# Changing a nanobody against a Pseudomonas DUF2513 protein

The target is a DUF2513 domain-containing protein from Pseudomonas: MKRNIEFAVRLLGFIERNDHEGIGLYREELRQLFENDPISEEVPEDQTWVVVDYHLRLLETAGFVAREADIDGKIGEDNFELTWAGHEYFENNAPSGPVGDLKVRFL

The starting binder is a nanobody, numbered sequentially along its chain: QVQLVESGGGLVQPRGSLRLSCAASGFTSSILRMSWYRQAPGKEREMVSTIALAIDKPNYSDSVKGRFTISRDNAKNTVYLHMNSLKPEDTAVYYCNAIGNNSFPWGQGTQVTVSS

The predicted pose of the binder on its target:
């Protein structure tokens, strides 16, 4: 599976926009956000979760998100918070404007 | 139009109980998360409880753990805050918030007053 920078940046944006309490977002919430976002039209419907999970792993290994496993080991209930580096990467690579406007921040 | 309507607030004695309701309408997509916040006079608004709807996973602030319970009714897009063992410190306006439909709407609030 190829790394897609646009998908990675969109996932960082979901966390930044929706983590109002600073408690992170769950894998299932990120999957739902991706499925409901126009960007998911670039992915076959039956591959959406595989693509999300792949990119979440890449973001973790890059140090852009911190993953916390669910205490009971429930799949999809693990949690992702942006790291400092994740915030910086998103700010330097995010598109400007509405969801349908894919303009990228200057880097 | 996205709307959140809180209800169930009132005057209650210490150690009493109340159930708050928040009904959501006007969302065109699934709601991601619903939350209760509160604001006492002269204080900043603070998170009380939240529920991640995709997985039915609640979270609570330390000040309400063990006393408050968040629950939901999927058929009505409604969440409840069951408040038990109420204290004077719980006196506040309670606000509902939702994440969904690319917006973060707030309700108008419902007053909870705990005094003898």

All structures and binding changes here are computed predictions, not measurements.

1. What happens when the starting design, our first parent, changes A to V at position 52 in CDR2 and I to W at position 99 in CDR3? Prediction: the modelled interaction gets much stronger. V52 keeps alanine's packing against target Y26 and E29. Where I99 touched only target N18, the broad ring of W99 also reaches D19, H20, E21, I23 and L25. The pose shifts, and binder R33 gains packing on target Y26 but loses its salt bridge to E21. Tryptophan's reach is a plausible cause, though neither change is tested alone. Both carry forward into the new parent.

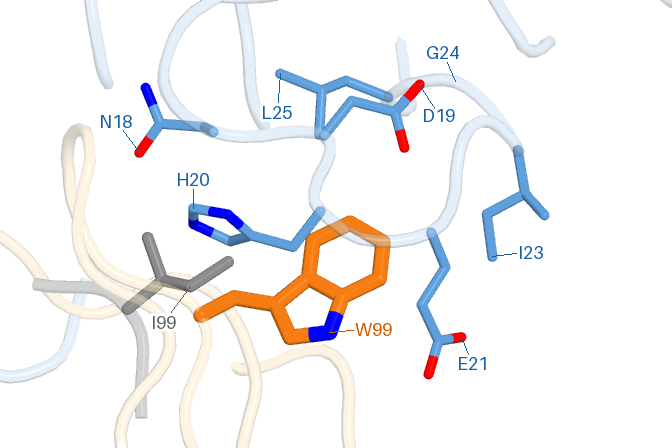
I to W at position 99 beside target N18, H20, E21 and L25, with the old side chain gray, the new one orange and target residues blue. These views use one predicted model apiece and draw its polar contacts as dashes; a bond that most other predictions lack is treated as absent in the text.

2. What follows from S to T at position 29 and L to H at position 32, both in CDR1? Prediction: the variant is predicted to bind far worse. L32 lay against target N18, L25, E29, L33 and L107, whereas H32 keeps only L33 in a shifted pose. Position 29 is peripheral before and after. Polar histidine probably suits this leucine-rich patch poorly.

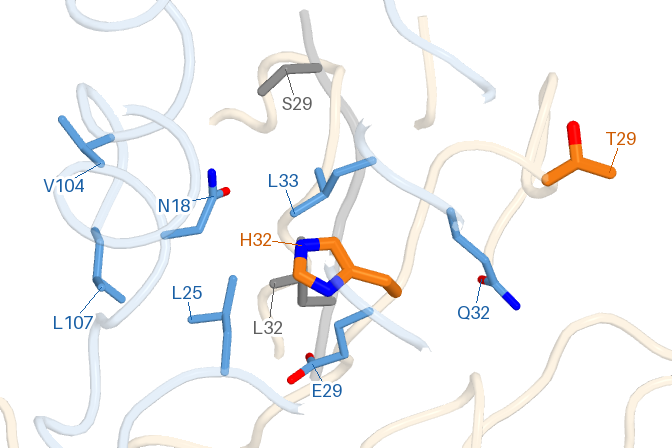
L to H at position 32 and S to T at position 29, with target N18, L25, L33 and L107.

3. How does CDR3 respond to S to V at position 103 and F to W at position 104? Prediction: it leaves the design far behind the parent. W104 still rests on target H20, but V103 loses serine's backbone hydrogen bond to that residue. The binder moves, and its L32 leaves target N18 and L25. The bulkier pair may distort the loop.

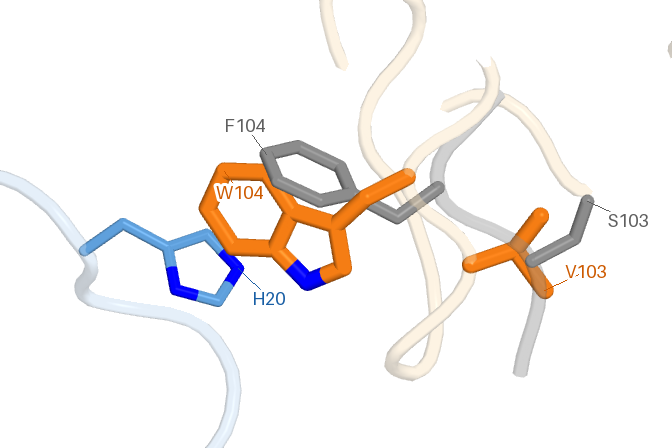
S to V at position 103 and F to W at position 104 near target H20, with the parent laid onto the new pose.

4. Suppose we change R to Y at position 33 in CDR1 and K to I at position 57 in CDR2? Prediction: the pair is predicted to be strongly deleterious, and no reliable pose emerges. In the parent, R33 forms a salt bridge with target E29, hydrogen-bonds to the G24 backbone and leans on Y26, while K57 pairs with target E77. Removing both positive charges from this acidic surface is a likely cause.

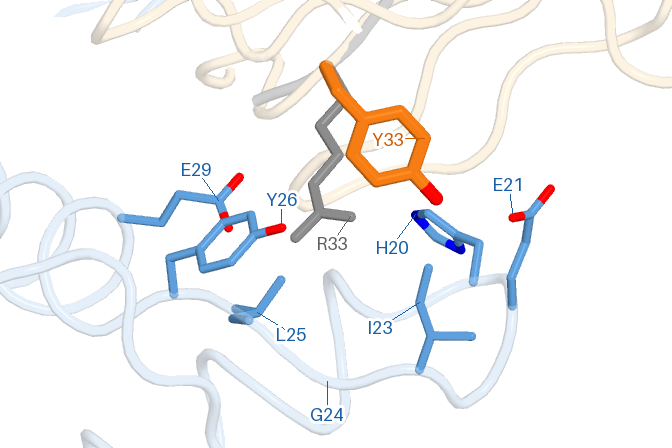
R to Y at position 33 near target G24, Y26 and E29, with the variant laid onto the parent's pose.

5. What about I to T at position 55 in CDR2 with G to K at position 100 in CDR3? Prediction: the modelled interaction gets much weaker. The smaller T55 retains target E28 and E77 but loses Y26. G100 made a backbone hydrogen bond to target H20, while K100 only grazes N18 in an altered pose. Lost packing and a crowded loop could both contribute.

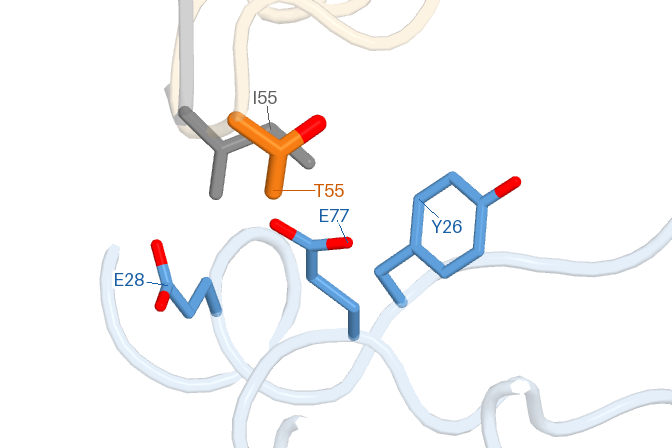
I to T at position 55, with target Y26, E28 and E77.

6. What comes of T to S at position 28 and R to G at position 33 in CDR1? Prediction: the variant falls far behind, with no dependable pose. T28 merely brushed target V104, so suspicion falls on position 33, where glycine has no side chain to replace arginine's links to target G24, Y26 and E29.

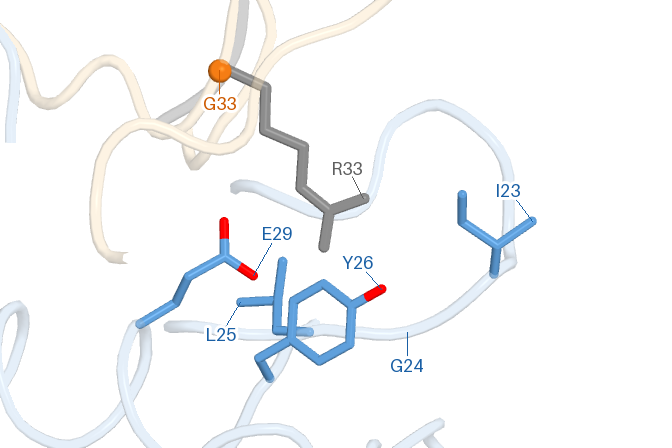
R to G at position 33 near target G24, Y26 and E29, with the variant laid onto the parent's pose.

7. How do S to H at position 30 in CDR1 and F to T at position 104 in CDR3 fare? Prediction: predicted binding is much weaker. S30 touched target L107 and made a backbone hydrogen bond to target D101; H30 meets target N36 instead. T104 loses the packing that phenylalanine's ring made on target H20. The pose shifts, perhaps because both loops lose a foothold.

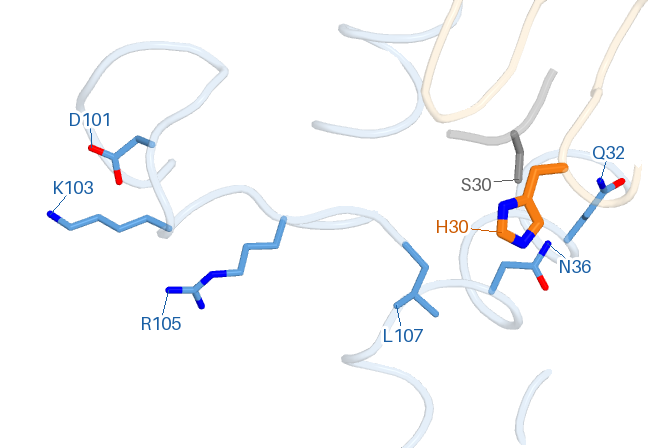
S to H at position 30, with target N36, D101 and L107.

8. What if CDR2 takes V to L at position 52 and A to N at position 54? Prediction: the design is predicted to bind far worse, and its placement is uncertain. V52 sat against target Y26 and E29, and A54 against E28 and E29, with a backbone hydrogen bond to Q32. Larger side chains may not fit so close to this target helix.

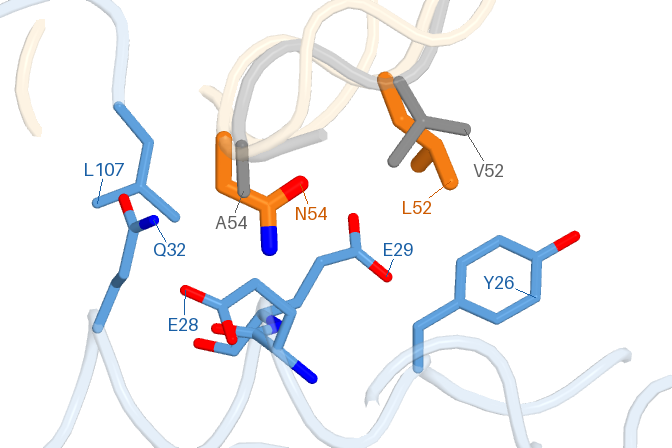
V to L at position 52 and A to N at position 54 near target Y26, E28, E29 and Q32, with the variant laid onto the parent's pose.

9. Where do V to Y at position 52 in CDR2 and S to L at position 103 in CDR3 lead? Prediction: they come out well behind the parent. Y52 keeps target Y26 and hydrogen-bonds to E21, but leaves E29. As the pose shifts, binder framework residue Y37 loses its own bond to E21, and L103 has no stable contact. The new hydrogen bond seems to come at the expense of the existing fit.

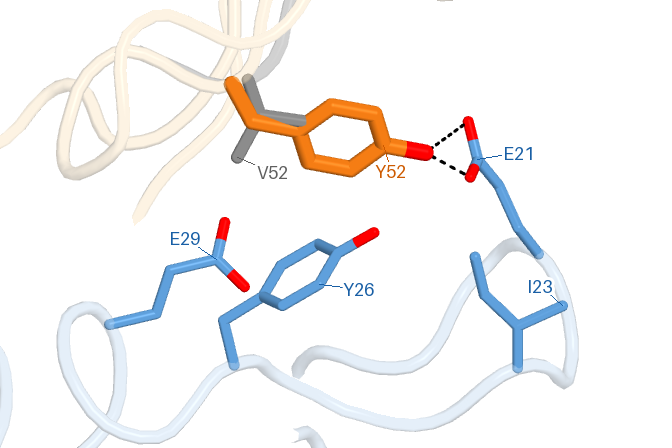
V to Y at position 52, with target E21, Y26 and E29.

10. What is the effect of S to T at position 103 and F to D at position 104 in CDR3? Prediction: the modelled interaction weakens greatly. Both positions let go of target H20. D104 finds a salt bridge with target R105, but in a different pose that separates binder L32 from target L25 and binder R33 from target Y26. The new charge pair apparently cannot repay those losses.

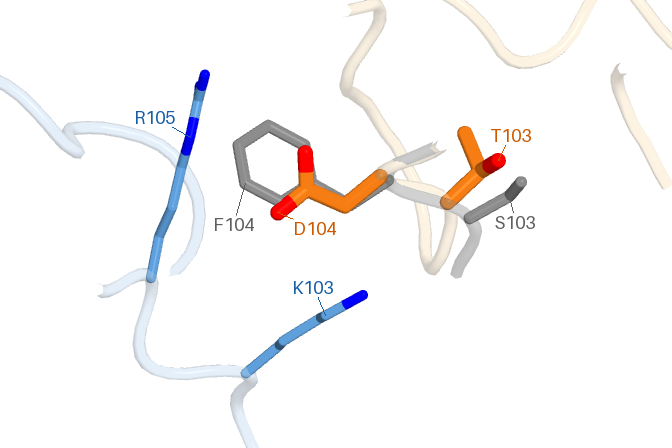
S to T at position 103 and F to D at position 104 near target K103 and R105, with the parent laid onto the new pose.

11. What happens with S to T at position 29 in CDR1 and N to M at position 102 in CDR3? Prediction: predicted binding is far weaker. N102 and target R17 were hydrogen-bonded backbone to backbone, but M102 hardly reaches R17, and T29 has no lasting contact. The pose moves and binder W99 loses target I23. Asparagine may support the loop's shape, although T29, also present in trial 2, could share the blame.

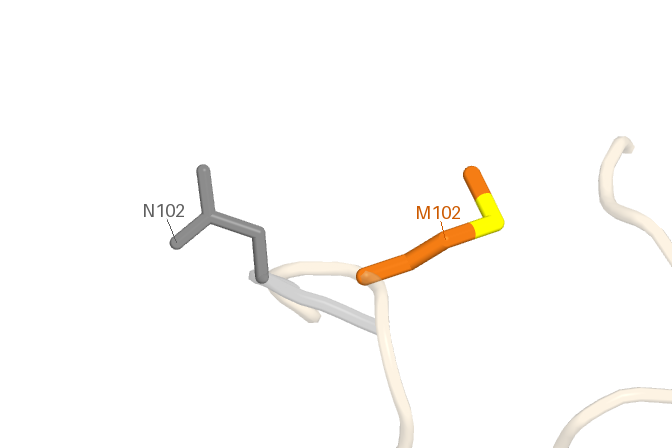
N to M at position 102, with the parent laid onto the new pose and no target residue close enough to draw.

12. What does S to G at position 29 in CDR1 do alongside N to D at position 101 in CDR3? Prediction: the variant is predicted to bind better. Binder N101 packed on target R17 and made a backbone hydrogen bond to N18; binder D101 instead forms a salt bridge with R17. G29 remains peripheral, while framework N77 gains contact with target R105. Adding a complementary charge without disturbing the pose plausibly helps, though glycine may also contribute. Both changes join the parent.

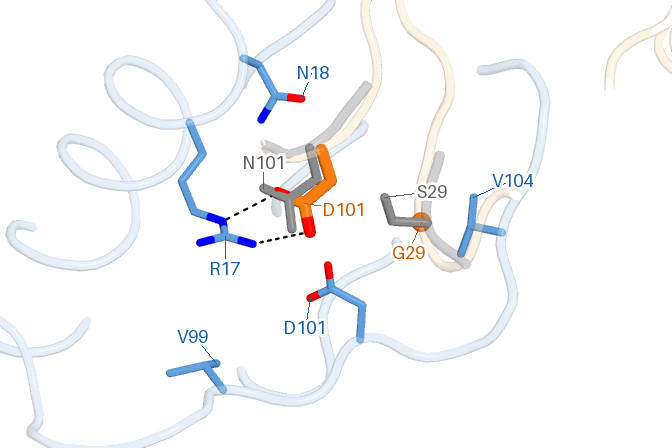
N to D at position 101 and S to G at position 29, with target R17, N18 and V104.

13. How does this parent take N to T at position 102 and S to D at position 103 in CDR3? Prediction: the changes are predicted to be highly deleterious. T102 still touches target R17 but loses the bond between their backbones, while D103 keeps the bond to target H20. Farther away, binder I31 loses its backbone pairing with target L107. These modest losses do not fully explain so large a drop.

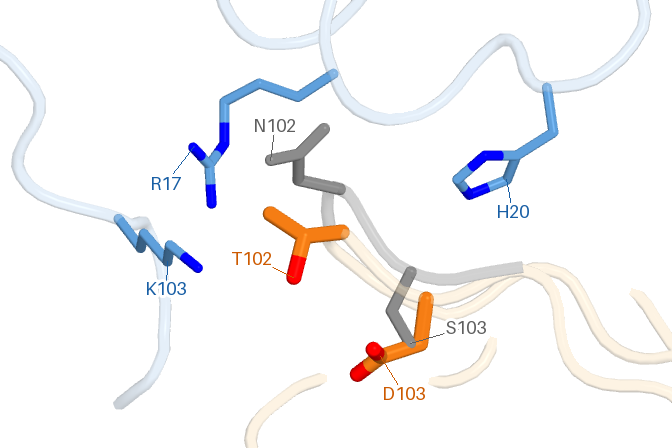
N to T at position 102 and S to D at position 103, with target R17 and H20.

14. What results from R to I at position 33 in CDR1 and G to E at position 100 in CDR3? Prediction: the variant lands far behind, without a trustworthy pose. Isoleucine cannot reproduce arginine's salt bridge to target E29, and glutamate adds bulk and charge where glycine bonded to target H20. Every replacement of R33 has left the pose uncertain, though always alongside another change.

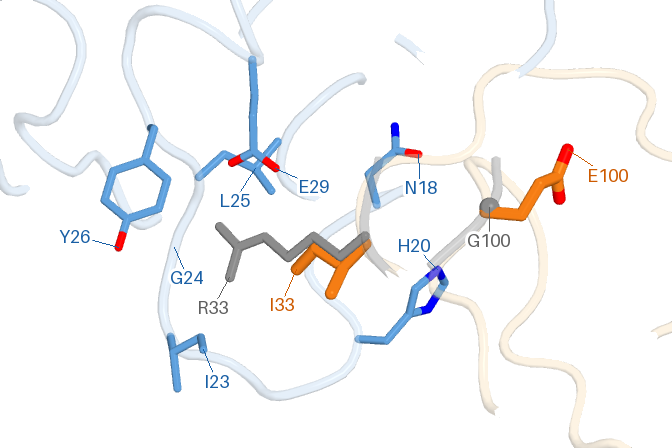
R to I at position 33 and G to E at position 100 near target H20, Y26 and E29, with the variant laid onto the parent's pose.

15. What about G to A at position 100 and N to G at position 102 in CDR3? Prediction: the modelled interaction gets weaker. A100 loses the bond to target H20, and G102 trades target R17 for a backbone hydrogen bond to N18. In the shifted pose, binder I31 loses its pairing with target R105 and its packing on F106. As with lysine and glutamate, the result suggests that position 100 has little tolerance for a side chain.

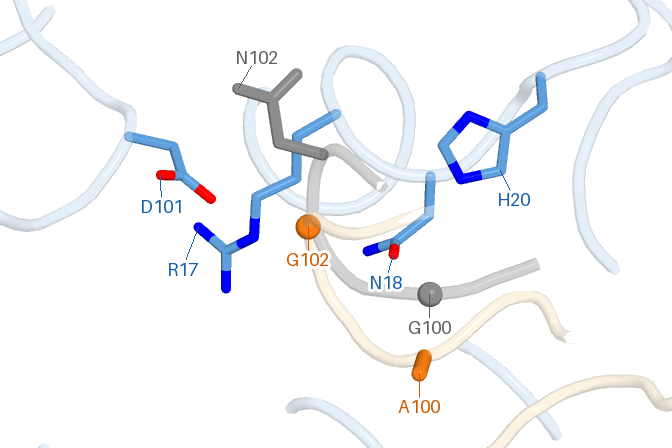
G to A at position 100 and N to G at position 102, with target R17, N18 and H20.

16. How do I to Y at position 31 in CDR1 and N to F at position 102 in CDR3 turn out? Prediction: the design is predicted to bind much worse. I31 paired its backbone with target R105 and L107 and packed on R105 and F106, while N102 held target R17. Neither aromatic replacement keeps a stable contact, and the pose shifts. The rings may be too bulky where backbones must approach closely.

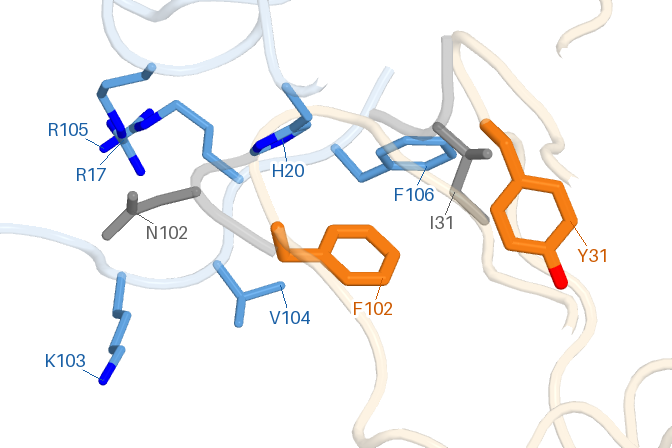
I to Y at position 31 and N to F at position 102, with target R17, R105 and F106.

The best design overall comes from trial 12 and carries G29, V52, W99 and D101. Its predicted binding is much stronger than the starting design's, and its interface is modelled with confidence.

Final sequence: QVQLVESGGGLVQPRGSLRLSCAASGFTGSILRMSWYRQAPGKEREMVSTIVLAIDKPNYSDSVKGRFTISRDNAKNTVYLHMNSLKPEDTAVYYCNAWGDNSFPWGQGTQVTVSS

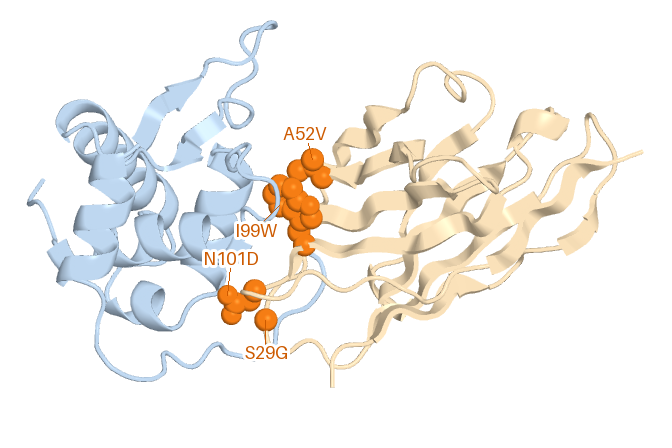
The whole final complex, with the target pale blue, the binder pale orange and side chains that differ from the start as orange spheres.

What does this target want from a binder? Since changes came in pairs, the preferences at single positions are inferences. The predictions favor a large aromatic at binder position 99, spread over the target's N18 to L25 stretch, and complementary charges: binder R33 against target E29, K57 against E77 and D101 against R17.

They also favor aliphatic packing, with binder L32 among the target's leucines and V52 and I55 on target Y26, beside a small A54. Binder I31 pairs with the target's tail, whose F106 lies against binder M34, L53, N74 and V79. In CDR3, G100, N102 and S103 supply backbone bonds to target R17 and H20, and F104 rests its ring on H20.

The predictions argue against removing R33, making position 32 polar, enlarging positions 30, 31, 52, 54 or 100, and replacing N102 or S103. They give little reason to accept a new hydrogen bond or salt bridge that pulls the binder away from these contacts.